# Fitting a Three-Helix Binder to a Greasy, Positively Charged Strand

The target is a helix-turn-helix domain protein from Planctomycetaceae, a member of a fold family best known for binding DNA. The site poses a mixed chemical problem. Ile40, Leu42 and Leu45 of the target offer oily surface that wants to be covered, while Arg41 and Arg47, on the same stretch of strand, carry positive charge that wants a partner. Nearby lie the target's Leu8, Lys9 and Thr10. A good binder has to satisfy both characters at once.

Target sequence: MHSMNNDLKTYDTDQLARALGCSSRHIANMDADGLLPAPIRLGRLKRWPISQIDNWMNAGSPSRKEWEASQ

The binder is a small three-helix protein that meets this site with helices 1 and 3. It is the first baseline, and each mutant is compared with the best design so far.

Starting binder sequence: SPESKFEEYLNFIKFFQAMVRQNGADPRYLKELASQQKSLKATHKALKAAGKSQKEKDAALEKKFLPRLPELWNEYEAEMAAA

Here is the predicted structure of the unmutated complex.
């Protein structure tokens, strides 16, 4: 099942920046502004499941509020 | 409303357990995560029983749980990256 492999991996901030073609600073700003899905957090650690990012992009990259409402 | 440290750490442990189960990673991860989850719940219960404020509970949980949990996750990520 091809989609299960994406569920096994996550992006950190730098990896997400690379995936979206922007700077890590821009990712941090988007997270702070609620423009990304909420990360899984532990203290300063932030991780985004790859499958969630893929689904979020396919949905048109909605705001966190819109994304959470759709889930 | 903002997540408490109890909710944050419990959610992270549950997420981590799910990842380990899906990947079939070393059994030590599930063993330690179960221990951490039991300790988290017991510590939170004790802090509530002691009448601690939310700020005091969050500080105590952070001190007790935040050194080891990120360390364990980093070990797991390193193993998955090597796979």
């Amino acid at each position: 099942m091809h989609s299960m492999n994406n569920d096994l991996k996550t992006y950190d901030t730098d990896q997400l920046a690379r995936a979206l073609g922007c700077s890590s600073r821009h990712i941090a700003n988007m997270d702070a502004d609620g423009l990304l899905p909420a990360p899984i957090r532990l203290g300063r650690l932030k991780r985004w499941p790859i499958s969630q990012i893929d689904n979020w992009m396919n949905a048109g990259s909605p705001s966190r509020k819109e994304w959470e409402a759709s889930q | 409303s903002p997540e408490s440290k109890f909710e944050e750490y419990l959610n992270f442990i549950k997420f981590f357990q799910a990842m380990v189960r899906q990947n079939g990673a070393d059994p030590r991860y599930l063993k330690e995560l179960a221990s951490q989850q039991k300790s988290l719940k017991a510590t939170h219960k004790a802090l509530k029983a002691a009448g601690k404020s939310q700020k005091e509970k969050d500080a105590a949980l952070e001190k007790k749980f935040l050194p080891r949990l990120p360390e364990l996750w980093n070990e797991y990520e390193a193993e998955m990256a090597a796979a």

All structures and outcomes here are computed, not measured: each reported effect rests on how a structure prediction model scores the interface.

## 1. Glu8 to Asp, with Gln22 to Asn

Glu8 to Asp and Gln22 to Asn, and their predicted consequence for complex formation with the target: a loss. The baseline stays. In helix 1, the baseline's Glu8 lies against the target's Arg41 and hydrogen-bonds to the backbone of Gly43, while Gln22 only grazes Asp7. The mutant's new side chains are not placed with confidence. Asp keeps the negative charge but is shorter, so it may not reach both partners.

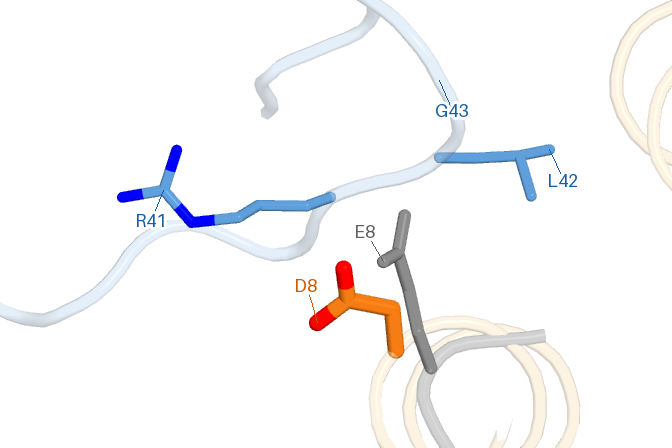
Glu8 to Asp in the binder, with the old side chain in gray, the new one in orange, and the target's Arg41, Leu42 and Gly43 in blue. These views use one predicted model apiece and draw its polar contacts as dashes; some don't hold up in repeat predictions, and the text doesn't count them.

## 2. Glu8 to Tyr, with Phe12 to Ile

This pair of edits is a large loss for predicted binding, and the baseline is unchanged. Phe12, one helical turn after Glu8, covers the target's Ile40 and Leu42. Neither replacement settles into a reliable modelled position. Tyr has no negative charge to offer Arg41, and Ile lacks the broad aromatic ring of Phe. Either change could be responsible.

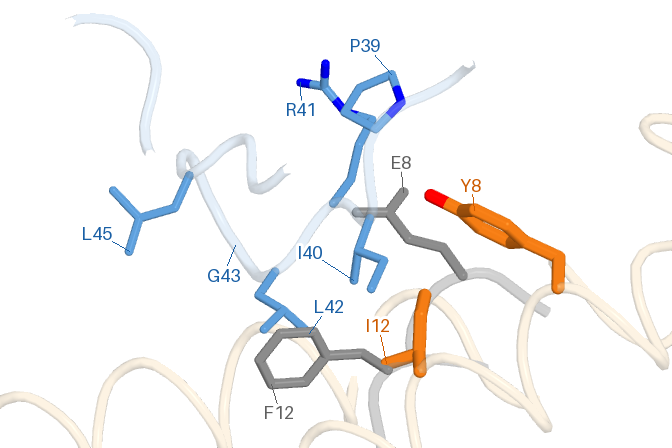
Glu8 to Tyr and Phe12 to Ile in the binder, near the target's Ile40, Arg41 and Leu42.

## 3. Phe12 to Met, with Leu66 to Met

Phe12 to Met and Leu66 to Met in the binder: likely a much poorer binder than the baseline, which is kept. Leu66, in helix 3, rests on the target's Leu42 and Gly43, close to where Phe12 covers Ile40 and Leu42. Both contacts lose their confident placement. Met is oily too, so greasiness alone does not seem enough; its flexible chain may fill this surface less firmly.

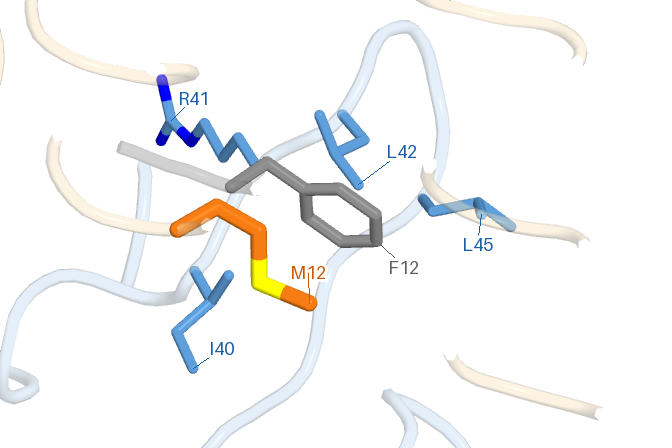
Phe12 to Met in the binder, facing the target's Ile40, Leu42 and Leu45.

## 4. Glu8 to Ser, with Asn23 to Gly

Under these two edits, binding to the target is predicted to be worse, so the baseline stands. Ser8 is small and uncharged, and could not pair with the target's Arg41 as an acid can. Asn23, near the end of helix 1, sits on the target's Leu8; Gly has no side chain to do that. The model places neither new residue reliably, and the two effects cannot be separated.

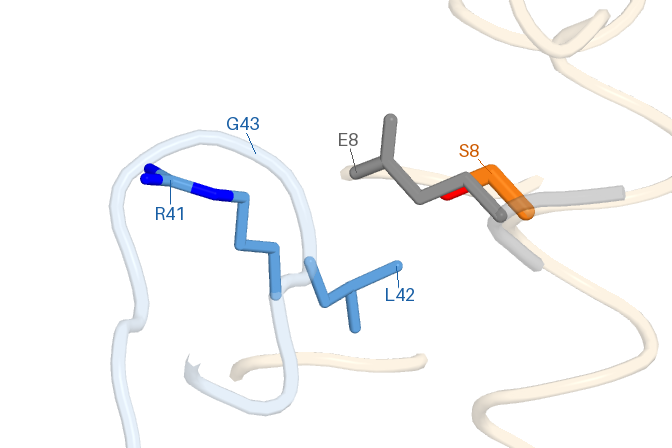
Glu8 to Ser in the binder, near the target's Arg41, Leu42 and Gly43.

## 5. Leu69 to Asp, with Glu77 to Ala

With Leu69 to Asp and Glu77 to Ala, the binder is expected to bind far less tightly. The baseline stays. Both residues are in helix 3: Leu69 covers the target's Leu42, and Glu77 forms a salt bridge with Arg47. The mutant puts a charge where oil meets oil and removes the charge where an arginine waits, a plausible double mismatch.

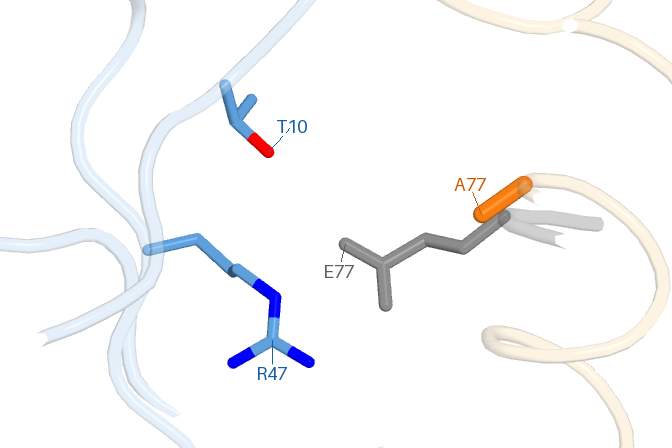
Glu77 to Ala in the binder, laid onto the earlier design's pose beside the target's Thr10 and Arg47.

## 6. Met19 to Leu, with Ala34 to Ser

Once Met19 becomes Leu and Ala34 becomes Ser, the binder is predicted to grip the target about as tightly as the baseline does. The baseline is kept. Met19, in helix 1, touches the target's Leu8, and Leu19 does the same: one oily side chain stands in for another. Residue 34, in helix 2, has no steady contact with the target before or after.

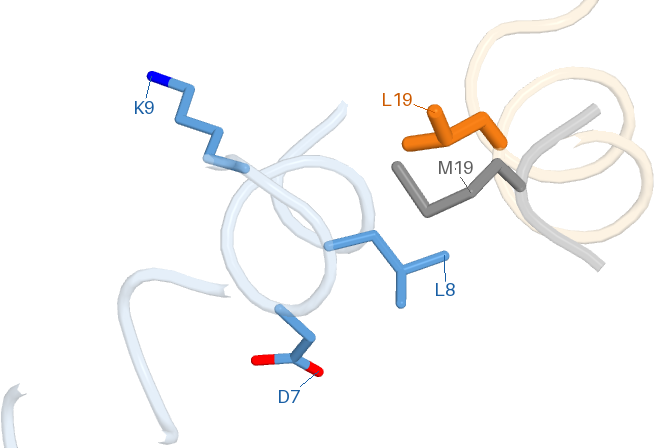
Met19 to Leu in the binder, near the target's Asp7, Leu8 and Lys9.

## 7. Tyr9 to Pro, with Met19 to Tyr

Tyr9 to Pro and Met19 to Tyr, and their modelled consequence for complex formation: a loss. The baseline remains. Tyr9 lies on the target's Leu42 from within helix 1, and Met19 on Leu8; both placements become uncertain. Proline generally disrupts the middle of a helix, so it may disturb more than its own contact, though the larger, more polar Tyr19 could also contribute.

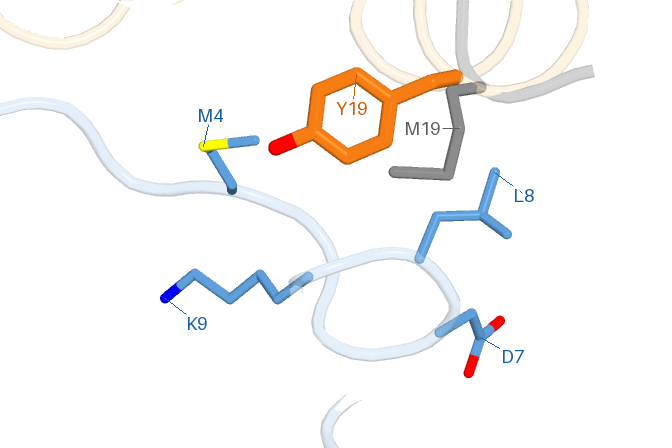
Met19 to Tyr in the binder, near the target's Asp7, Leu8 and Lys9.

## 8. Phe15 to Leu, with Gln22 to Asn

These edits are a loss for predicted binding, and the baseline does not move. Phe15, in helix 1, covers the target's Ile40 and Pro49. Leu15 is also oily but smaller and without a ring, and it finds no confident position. It may give up coverage without adding any new kind of interaction. Asn22 is again unsettled near Asp7.

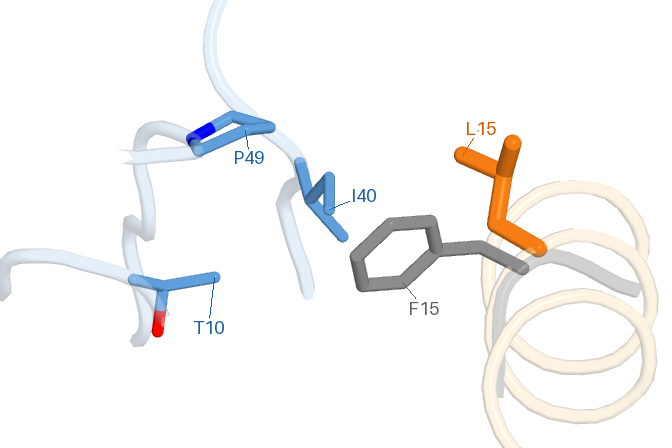
Phe15 to Leu in the binder, near the target's Thr10, Ile40 and Pro49.

## 9. Glu8 to Phe, with Met19 to Phe

Glu8 to Phe and Met19 to Phe in the binder: likely a far poorer binder than the baseline, which carries on. Two rings are added, one where Glu8 meets the target's Arg41 and Gly43, the other where Met19 meets Leu8. Neither is placed confidently. Phe8 cannot replace the lost negative charge, which may matter more than its extra oily surface.

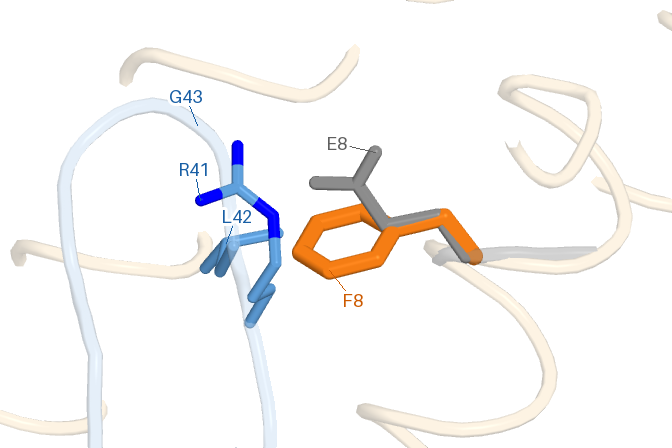
Glu8 to Phe in the binder, laid onto the earlier design's pose beside the target's Arg41, Leu42 and Gly43.

## 10. Glu8 to Ile, with Asn23 to Val

Under this pair, binding to the target is predicted to be much worse, and the baseline holds. Ile8 is uncharged beside the target's Arg41. Val23 might look suited to oily Leu8, yet the modelled contact is not dependable. Since both positions change, the loss cannot be pinned on either.

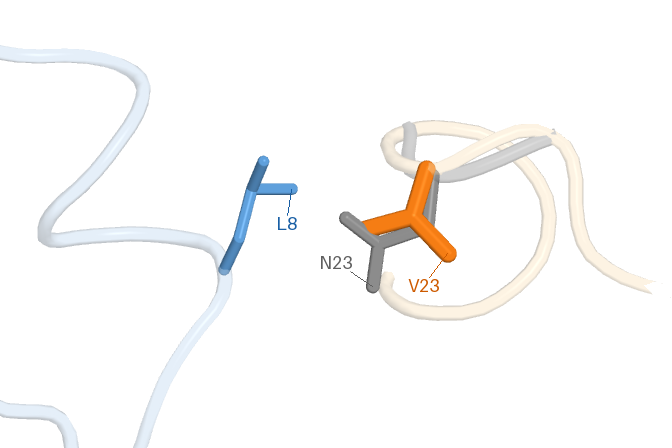
Asn23 to Val in the binder, laid onto the earlier design's pose beside the target's Leu8.

## 11. Glu8 to Met, with Leu69 to Ile

With these edits, the binder is expected to bind far less tightly, so the baseline stays. Met8 is long but neutral, suggesting that length without charge does not serve Arg41. Ile69 is as oily as Leu but differently branched, and its hold on the target's Leu42 becomes uncertain. Its share of the loss is unknown.

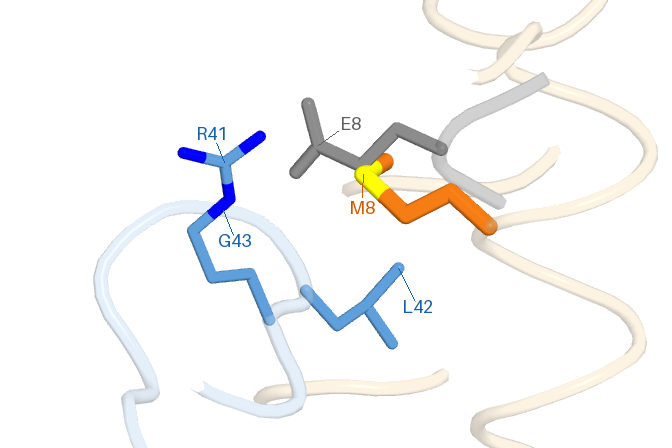
Glu8 to Met in the binder, near the target's Arg41, Leu42 and Gly43.

## 12. Pro70 to Leu, with Met80 to Ile

Once Pro70 becomes Leu and Met80 becomes Ile, the binder is predicted to grip the target far more tightly than the baseline does. Both edits are carried forward in a new baseline. Pro70, in helix 3, touches the target's Leu42; Leu70 covers Leu42 and also Leu45. That added oily contact is a likely contributor. Residue 80, farther along the helix, has no steady contact in either model, but its effect is not isolated.

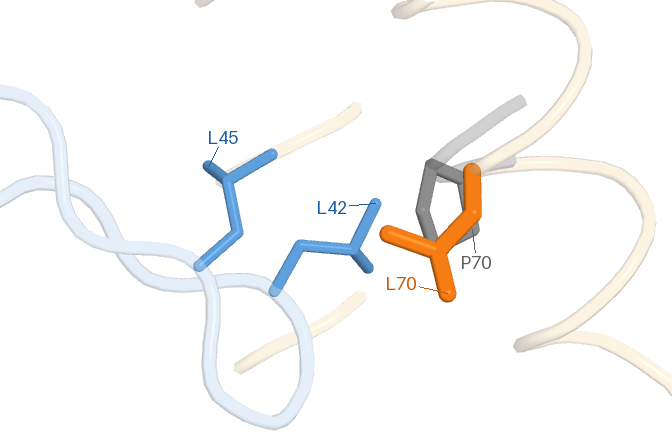
Pro70 to Leu in the binder, near the target's Leu42 and Leu45.

## 13. Phe15 to Asp, with Ala34 to Ser

Phe15 to Asp and Ala34 to Ser, and their predicted consequence for complex formation with the target: a gain. Both join the baseline. Phe15 here touches the target's Thr10 and Ile40; Asp15 keeps only Ile40. Met19 moves from Leu8 to Ile40, while Gln22 loses Leu8 and Leu66 loses Gly43. The contacts alone do not explain the gain. An acid may suit the positively charged surroundings, but that is a tentative reading, and Ser34 still touches nothing steadily.

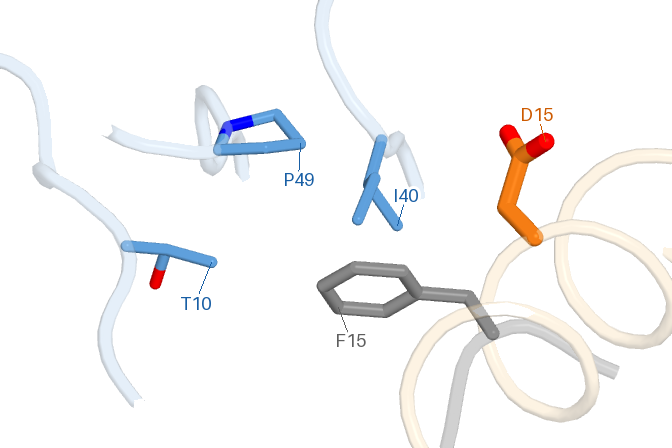
Phe15 to Asp in the binder, near the target's Thr10, Ile40 and Pro49.

## 14. Glu8 to Leu, with Glu77 to Trp

These edits are a large loss for predicted binding, and the baseline is kept. In it, Glu8 forms a salt bridge with the target's Arg41 as well as its hydrogen bond to Gly43, and Glu77 pairs with Arg47. The mutant replaces both acids with oily residues, probably leaving two arginines without their charged partners.

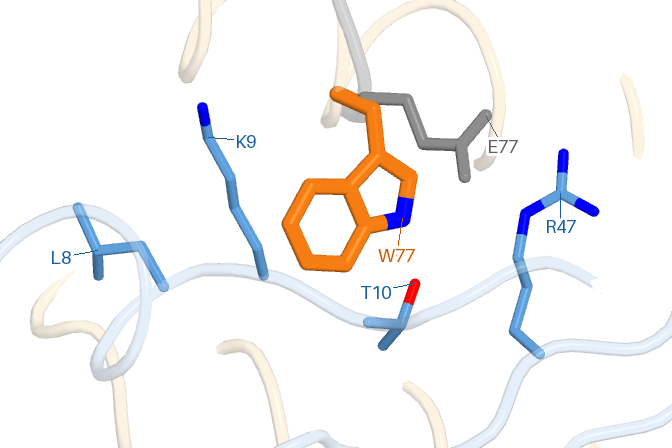
Glu77 to Trp in the binder, laid onto the earlier design's pose beside the target's Thr10 and Arg47.

## 15. Glu8 to Leu, with Trp73 to Val

Glu8 to Leu and Trp73 to Val in the binder: likely a far poorer binder than the baseline, which remains. Trp73, in helix 3, spreads over the target's Leu45 and Arg47. Val is much smaller and has no ring, so it probably covers less of both, while Leu8 again lacks the acid's charge.

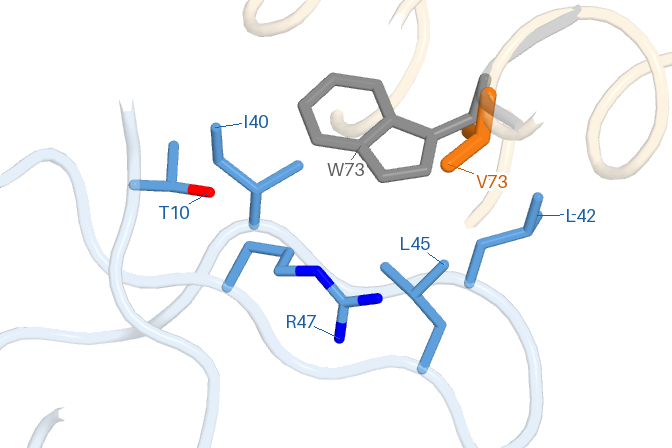
Trp73 to Val in the binder, laid onto the earlier design's pose beside the target's Leu45 and Arg47.

## 16. Asp15 to Phe, with Ile80 to Met

Under these edits, binding to the target is predicted to be worse, and the baseline keeps Asp15 and Ile80. Phe15 regains the target's Thr10 alongside Ile40, and Leu66 regains Gly43, but Met19 loses Ile40. Residue 80 shifts from Lys9 to Leu8. More contacts at position 15 do not bring a better result, which fits the idea that an acid suits it, though Met80 may share the blame.

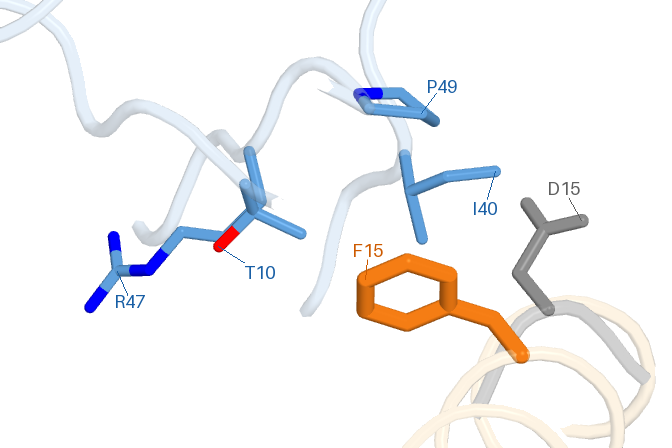
Asp15 to Phe in the binder, near the target's Thr10, Ile40 and Pro49.

## 17. Glu8 to Leu, with Phe12 to Met

With both edits, the binder is expected to bind far less tightly, and the baseline stays. Leu8 cannot form the salt bridge to the target's Arg41, and Met12 replaces the ring that covers Ile40 and Leu42. Neither new side chain is confidently placed.

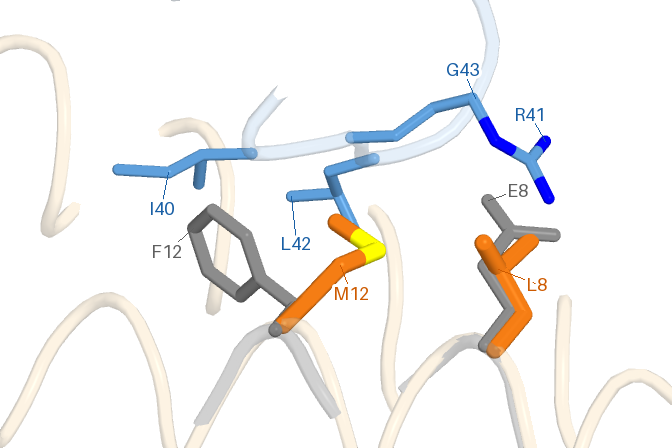
Glu8 to Leu and Phe12 to Met in the binder, laid onto the earlier design's pose beside the target's Ile40, Arg41 and Leu42.

## The best design

The best design is the mutant from section 13. It differs from the start by Phe15 to Asp, Ala34 to Ser, Pro70 to Leu and Met80 to Ile, and is predicted to bind far better.

Best binder sequence: SPESKFEEYLNFIKDFQAMVRQNGADPRYLKELSSQQKSLKATHKALKAAGKSQKEKDAALEKKFLPRLLELWNEYEAEIAAA

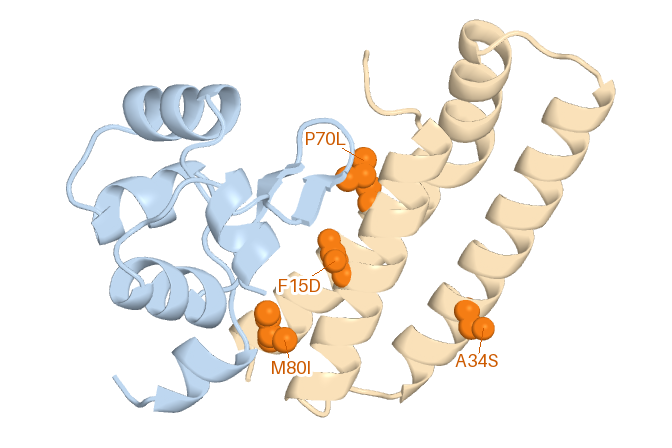
The whole complex, with the target in pale blue, the binder in pale orange, and the side chains that differ from the start as orange spheres.

## What this target wants from a binder

The predictions favor an oily core with acids around it. Over the target's Ile40, Leu42 and Leu45, they favor Phe12, Leu66, Leu69 and Leu70, with Tyr9 on Leu42 and Trp73 reaching across Leu45 to Arg47. Replacements at 12, 66, 69 and 73 all appear in losing pairs, so the individual costs stay uncertain.

For the arginines, they favor Glu8 facing Arg41 and Glu77 facing Arg47. Every replacement tried at position 8 loses, including the shorter acid Asp, though always alongside another edit. Neutral residues at 77 also fare badly in pairs.

Position 15 favors Asp over Phe, with some doubt because other edits came along. Position 19 seems to tolerate Met or Leu, while aromatic rings there appear only in losing mutants. What to avoid is oily or shortened side chains opposite Arg41, a charge over Leu42, and proline within helix 1.